The binder covered a surface of the DUF732 domain-containing protein from Mycolicibacter engbaekii where a partly hydrophobic helical face adjoins an acidic, proline-rich N-terminal stretch. All structures and binding outcomes described here were computed, not measured.

Target sequence: MDPGYCGARQDPLDCVPYVGPTPPPPNRAEAAYLNNVRGHYPGDDATLLKIGRGTCIMLRGGTSTDYVVHDVAAHMKITAAAADQVVDAAIANICPELTVGADGVARPGR

Starting binder sequence: MSSSDFVKMVVKNLEERFFKATGIEPSEEDREEFFEELYEIIEYAIDNGLAFTPRQIRRGWERFQAKKKKKA

Predicted structure:
């Protein structure tokens, strides 16, 4: 029994990853994120989208926003203040279920 | 700016947090092999906008360990 390619809702551990030449287009939330960052920070849409998606993966994994901001700033070669704006846009649009607590860690809202 | 470098940074972040949180001290070989497996999965998740959670990292580690035992 061969597992099929991963769909949007499948666990990537239970399916074959599809590695195509082009990523799928951004969904509505991701498009909103792009509208906030496109033209303001370095990178084309594809690069900015990867940064937004990866930011949310790290935050959902429990990494503090400060740590993520520093990683993003270093990667994009921008200031920490600019990276904070990118991370804020990613939270507001791509992973809005997260709430940043007083300790700087983003958690699903309560 | 390199997109593969960003993915590697995300993978390193998640792997380090996983081992620290669980207290697992893998061999250098296991750490590097697990990194490579996570890289493929996380790159796919990032490229396709899929969710990826700490629970999935633990499941990935368990499957990785099971594969190593069968090869040994």
């Amino acid at each position: 029994m061969d597992p099929g390619y991963c769909g949007a809702r499948q666990d990537p551990l239970d399916c074959v990853p599809y590695v195509g030449p082009t990523p799928p287009p951004p969904n509505r939330a991701e498009a909103a994120y792009l509208n906030n960052v496109r033209g303001h920070y370095p990178g084309d849409d594809a690069t900015l989208l990867k940064i937004g998606r990866g930011t949310c993966i790290m935050l959902r994994g429990g990494t503090s926003t400060d740590y993520v901001v520093h990683d993003v700033a270093a990667h994009m070669k921008i200031t920490a203040a600019a990276a904070d704006q990118v991370v804020d846009a990613a939270i507001a649009n791509i992973c809005p279920e997260l709430t940043v607590g007083a300790d700087g860690v983003a958690r699903p809202g309560r | 700016m390199s997109s593969s470098d960003f993915v590697k940074m995300v993978v390193k972040n998640l792997e380090e947090r996983f081992f620290k949180a669980t207290g697992i001290e893998p061999s250098e070989e296991d750490r590097e092999e697990f990194f490579e497996e996570l890289y493929e999965i996380i790159e796919y998740a990032i490229d396709n906008g899929l969710a990826f959670t700490p629970r999935q990292i633990r499941r990935g580690w368990e499957r990785f360990q099971a594969k190593k035992k069968k090869k040994a």

The 72-residue minibinder had three helices. Helix 1 lay across the target's helical face, helix 2 reached from there to the N-terminal stretch, and helix 3 met target Asp11, Leu13 and Asp14. Each round edited the best design so far, called the baseline.

Round 1 tested Y44I+R59Y. Binder Tyr44 in helix 2 had contacted target Cys6, Pro17 and Tyr18, while binder Arg59 in helix 3 formed salt bridges with target Asp11 and Asp14. The change was predicted to be neutral for binding and was not kept. The isoleucine met target Val16, and the new tyrosine target Gln10 and Asp11. A new bridge from binder Arg63 to target Asp11 may have offset the losses.

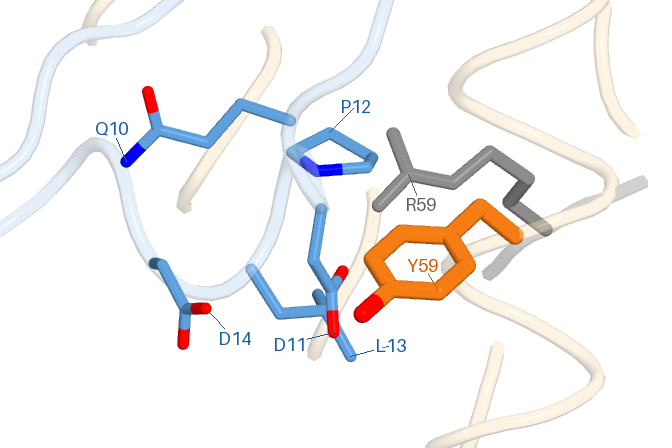
R59Y is shown with the old side chain gray, the new one orange, and target residues including Gln10, Asp11 and Asp14 blue. These views use one predicted model apiece and draw its polar contacts as dashes; a bond that most other predictions lack is treated as absent in the text.

Round 2 introduced N13L+G49E. Binder Asn13 in helix 1 had touched target Met58 and hydrogen-bonded to target Thr63; the binder's loop residue Gly49 grazed target Glu30 and Arg53. Engineered into the baseline, the pair greatly loosened predicted binding. No reliable pose emerged, although leucine's inability to form that hydrogen bond may have contributed.

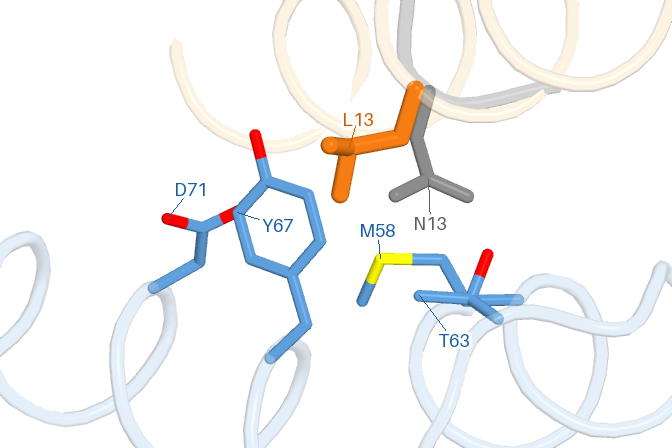
N13L is shown beside target Met58, Thr63 and Asp71.

Round 3 tested Y44H+D47R in helix 2. Binder Tyr44 had bonded to the backbone of target Cys6, and binder Asp47 paired with target Lys50. With these edits, the binder was expected to bind more avidly, and it became the baseline. The histidine lay against target Tyr5, Tyr18 and Val19 and hydrogen-bonded to the target backbone at Pro17 and Val19. The arginine reached target Pro23 and kept the backbone bond to target Arg53, while binder Ile41 gained target Gly4, Tyr5 and Val16. A compact polar ring plausibly suited this loop's exposed backbone, though neither edit was tested alone.

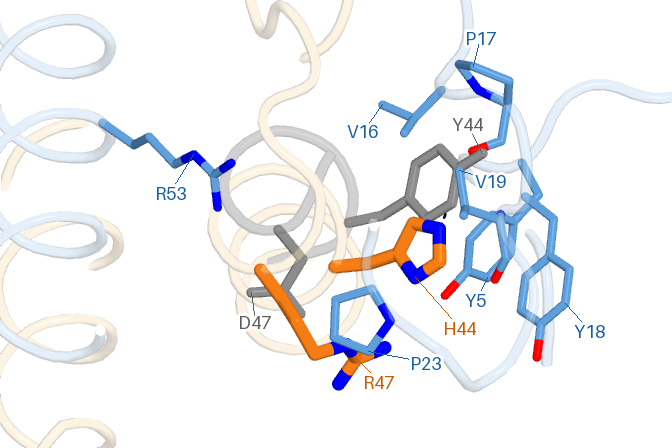
Y44H+D47R is shown among target Tyr5, Pro17, Val19, Pro23 and Arg53.

Round 4 made E36G+G60L, at positions in helices 2 and 3 that lacked persistent target contacts. The modelled hold on the target was neither tighter nor looser, and the baseline stayed. The leucine only brushed target Pro3 and Gly4. Binder Arg59 lost its bridge to target Asp14, suggesting that this pairing was dispensable.

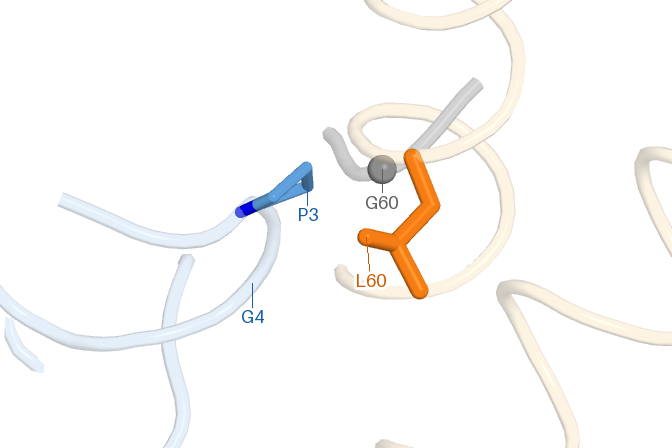
G60L is shown near target Pro3 and Gly4.

Round 5 tested M9I+L14V in helix 1. Binder Met9 had rested on target Asp71, and binder Leu14 skimmed target Ile57, Met58 and Gly61. The change severely hurt predicted binding. Neither replacement kept a stable contact, the binder shifted, and its Ser3 lost target Lys50. Two beta-branched side chains may have suited the helix poorly.

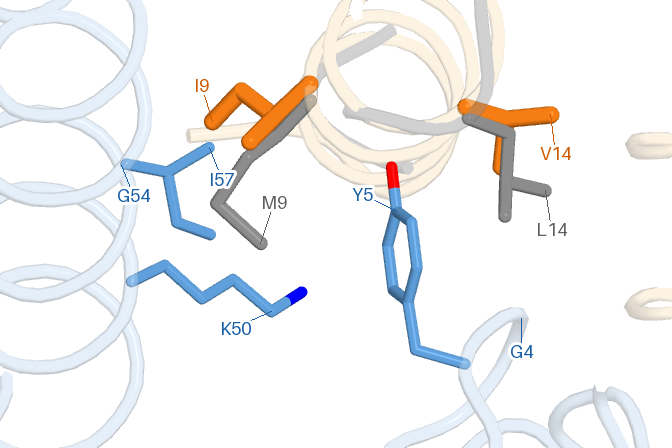
M9I+L14V is shown near target Lys50, Gly54 and Ile57, with the old binder superimposed on the new pose.

Round 6 placed Q56W+R59H in helix 3. Binder Gln56 had hydrogen-bonded to the backbone of target Cys15, and binder Arg59 paired with target Asp14. Built into the baseline, the edits sharply weakened computed binding and left no dependable pose. Since the arginine had been replaced without evident cost in round 1, the bulky tryptophan was the likelier, though unproven, cause.

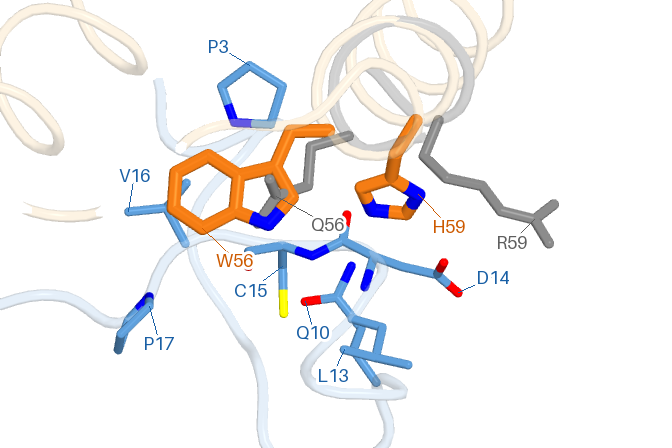
Q56W+R59H is overlaid on the earlier pose beside target Asp14, Cys15 and Val16.

Round 7 tested E37L+P54E. Binder Glu37 in helix 2 had touched target Pro3, and binder Pro54 in helix 3 sat against target Gly61. With this pair, the binder was predicted to bind far less avidly, and its placement was uncertain. A charged glutamate may have fitted poorly where the proline ring had approached the target backbone.

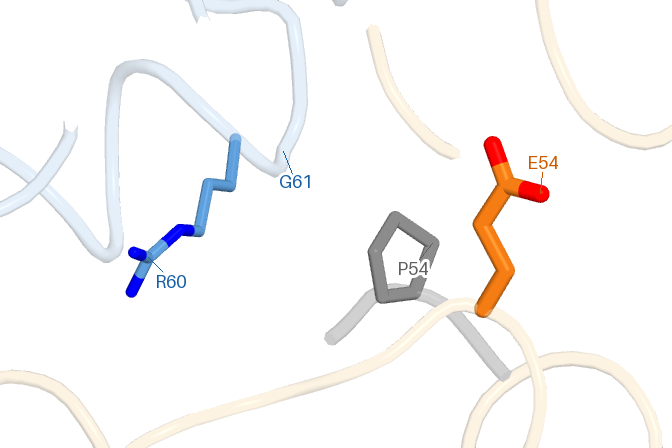
P54E is shown beside target Arg60 and Gly61.

Round 8 made F6Y+V10I in helix 1. Binder Phe6 had nestled among target Lys50, Ile51, Gly54 and His75, and binder Val10 against target Gly54 and Met58. The computed hold was much looser, with no credible pose. Both edits added bulk, so the space over target Gly54 was perhaps already filled.

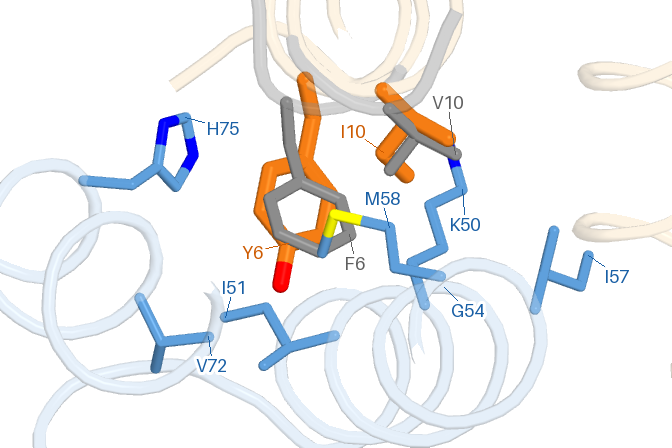
F6Y+V10I is overlaid on the earlier pose against target Lys50, Gly54, Met58 and His75.

Round 9 tested M1S+A51K. Binder Met1 had contacted target Thr47 and His75, and binder Ala51, in the loop after helix 2, grazed target Val16. The change helped predicted binding and was carried forward. The serine made no lasting contact, and the lysine sat near the like-charged target Arg60, so the contacts did not explain the gain.

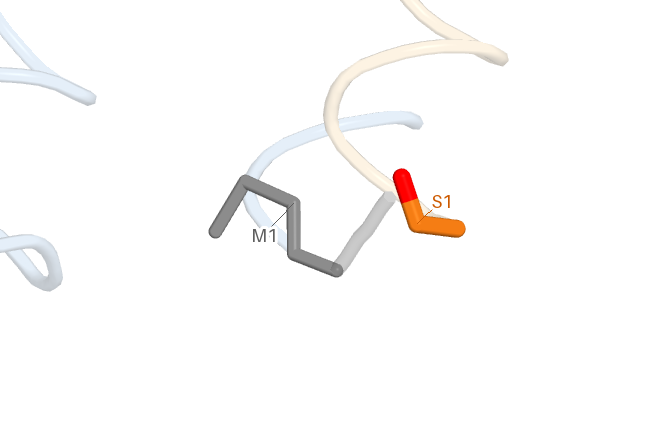
M1S is shown with the old binder superimposed on the new pose and no target residue near enough to draw.

Round 10 introduced A45W+I46Y in helix 2. Binder Ala45 had brushed target Ile57, while binder Ile46 fitted against target Lys50, Gly54 and Ile57. Added to the baseline, the pair drastically loosened modelled binding. No pose was trustworthy; two large aromatics probably crowded the target helix.

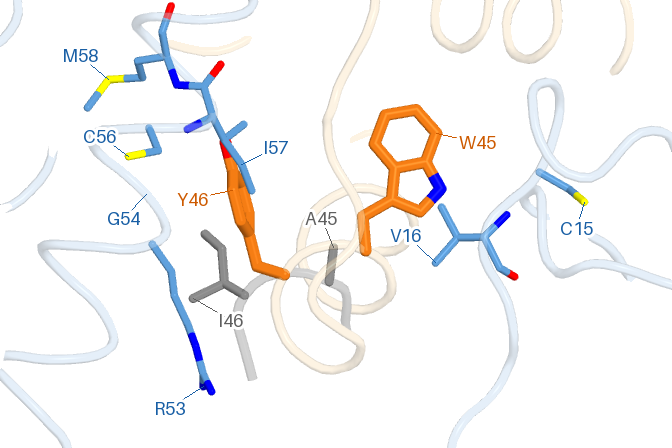
A45W+I46Y is overlaid on the earlier pose beside target Arg53, Gly54 and Ile57.

Round 11 tested F52M+P54A. The binder's loop residue Phe52 had covered target Val16 and Ile57, and its Pro54 touched target Gly61. With these edits, the binder was expected to bind less avidly. It shifted, the methionine meeting target Pro12, Leu13 and Ile57 and the alanine forming a backbone hydrogen bond with target Arg60. Binder Val10 lost target Gly54, suggesting that the more rigid originals had helped seat the binder.

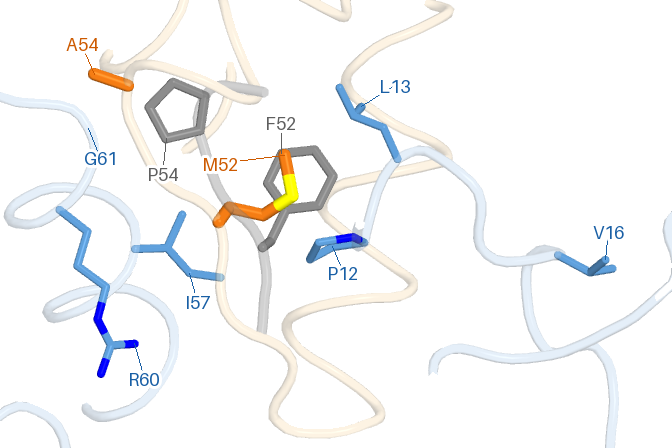
F52M+P54A is shown among target Pro12, Leu13, Ile57 and Arg60.

Round 12 made N48R+K67D. Binder Asn48, ending helix 2, had touched target Val19 and Pro24, and binder Lys67 in helix 3 touched target Asp2. The predicted hold was far looser. In a shifted pose, the arginine met target Tyr18 and Pro24, the aspartate had no steady partner, and binder His44 lost target Tyr5. Repulsion from the target's acidic N-terminus may have contributed.

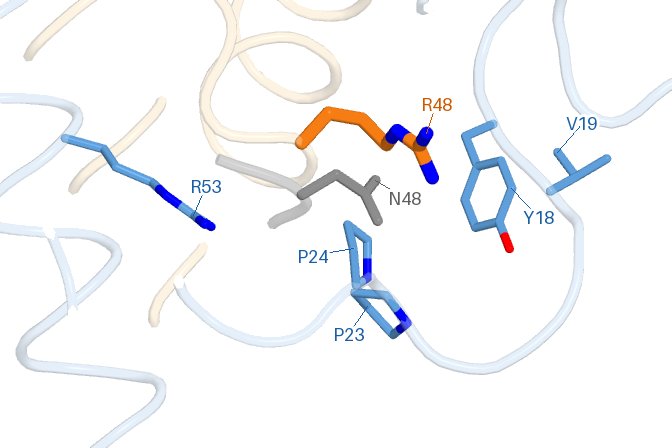
N48R is shown beside target Tyr18, Val19 and Pro24.

Round 13 tested F6Q+I41Y. Binder Phe6 had occupied the patch around target Gly54, and binder Ile41 lay against target Gly4, Tyr5 and Val16. The change badly hurt computed binding, leaving the pose unresolved. Lost aromatic packing, crowding of the target loop, or both could have been responsible.

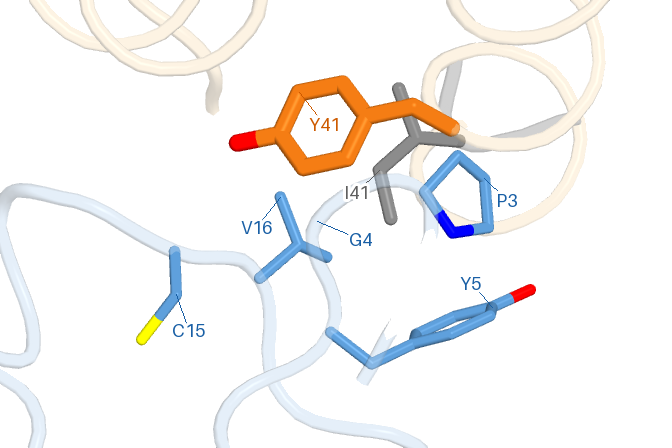
I41Y is overlaid on the earlier pose near target Gly4, Tyr5 and Val16.

Round 14 introduced S2R+K67Y. Binder Ser2 had skimmed target His75, and binder Lys67 contacted target Asp2. Engineered into the baseline, the pair greatly weakened predicted binding. No reliable pose resulted, but removing a positive charge beside the target aspartate was one possible cause.

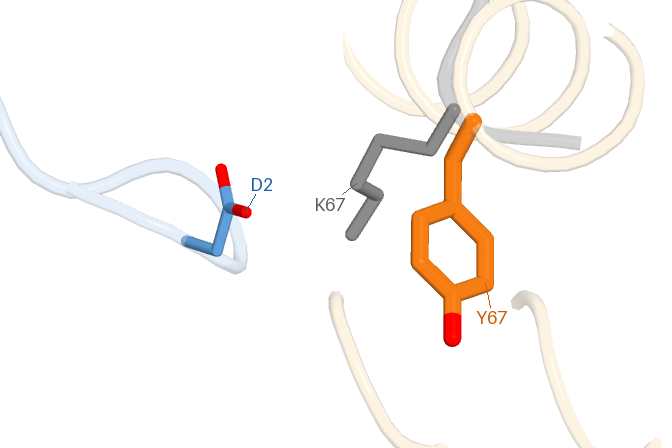
K67Y is overlaid on the earlier pose beside target Asp2.

Round 15 tested R17T+G49E. Binder Arg17 in helix 1 had hydrogen-bonded to the target backbone at Gly61 and Gly62, and binder Gly49 lay near target Glu30 and Arg53. With both edits, the binder was expected to bind much less avidly and could not be placed confidently. Threonine was probably too short for those bonds, although G49E had also featured in round 2's loss.

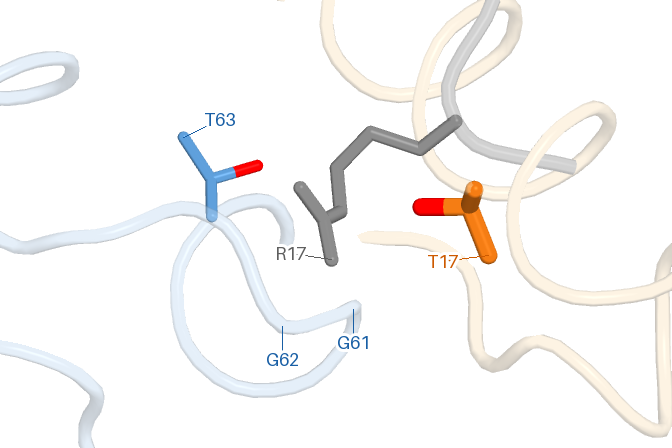
R17T is overlaid on the earlier pose near target Gly61, Gly62 and Thr63.

Round 16 made N48Y+G49Q. Binder Asn48 had contacted target Val19 and Pro24, while binder Gly49 made only glancing contacts. The modelled hold was much looser. The tyrosine reached target Tyr5, Pro21, Pro23 and Pro24, and the glutamine hydrogen-bonded to target Asn27 and Glu30. However, the binder moved and its Ile41 and His44 lost target Tyr5, which may have outweighed the additions.

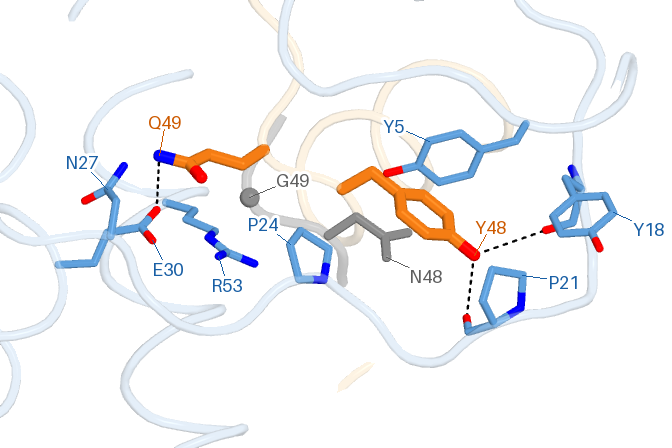
N48Y+G49Q is shown among target Tyr5, Pro24, Asn27 and Glu30.

Round 17 tested R63W+K67R in helix 3. Binder Arg63 had bonded to the backbone of target Asp14, and binder Lys67 touched target Asp2. The change strongly hurt predicted binding, and no clear pose emerged. Tryptophan may have suited this acidic surface poorly, though a cost from K67R could not be excluded.

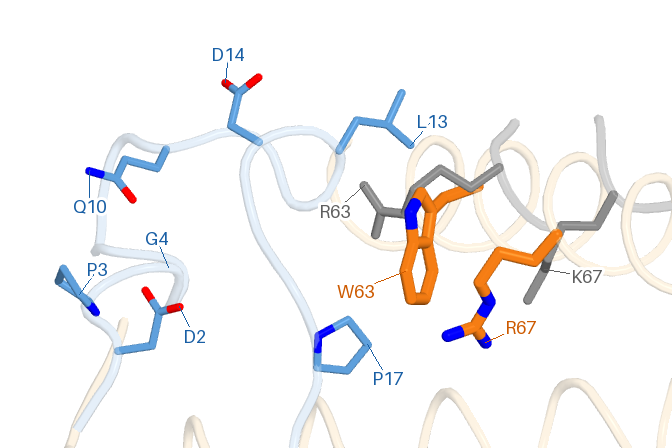
R63W+K67R is shown near target Asp2, Leu13 and Asp14.

Round 18 introduced H44S+R55E. Binder His44 had bonded to the target backbone at Pro17 and Val19, and binder Arg55 in helix 3 formed salt bridges with target Asp11 and Asp14. Built into the baseline, the pair sharply loosened computed binding. The serine only grazed the target loop and the glutamate had no stable partner, consistent with lost ring packing and charge repulsion.

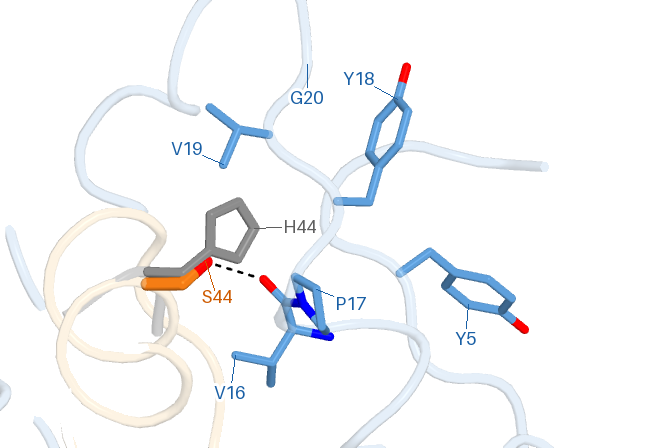
H44S is shown beside target Pro17, Tyr18 and Val19.

The best design was that of round 9, carrying M1S+Y44H+D47R+A51K. It was predicted to bind far better than the starting design, with a confidently modelled interface.

Final binder sequence: SSSSDFVKMVVKNLEERFFKATGIEPSEEDREEFFEELYEIIEHAIRNGLKFTPRQIRRGWERFQAKKKKKA

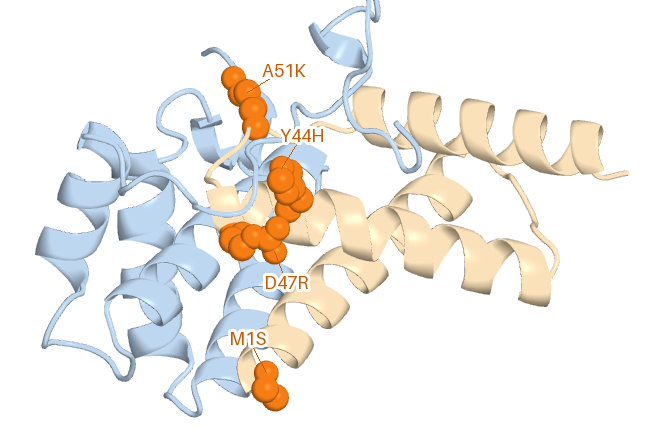
The final complex is shown with the target pale blue, the binder pale orange, and side chains that differ from the start as orange spheres.

On the target's helical face, the predictions favored closely fitting hydrophobic side chains: binder Phe6, Val10 and Ile46 around target Gly54, binder Phe52 on target Ile57, and binder Pro54 on target Gly61. Binder Asn13 and Arg17 supplied hydrogen bonds at the edge of this patch. Along the target's N-terminal stretch, they favored binder Ile41 for packing and the backbone-bonding ring of binder His44, introduced together with Arg47. Binder Arg55, Gln56, Arg63 and Lys67 offered basic or polar groups to the acidic region, whereas binder positions 36, 59 and 60 appeared more tolerant.

The predictions disfavored extra bulk over target Gly54, larger residues at binder positions 48 and 49, and acidic or bulky aromatic replacements at binder positions 55, 56, 63 and 67. New contacts did not compensate when the binder shifted off existing ones. Because every edit was tested in a pair, these preferences for individual positions remained inferences.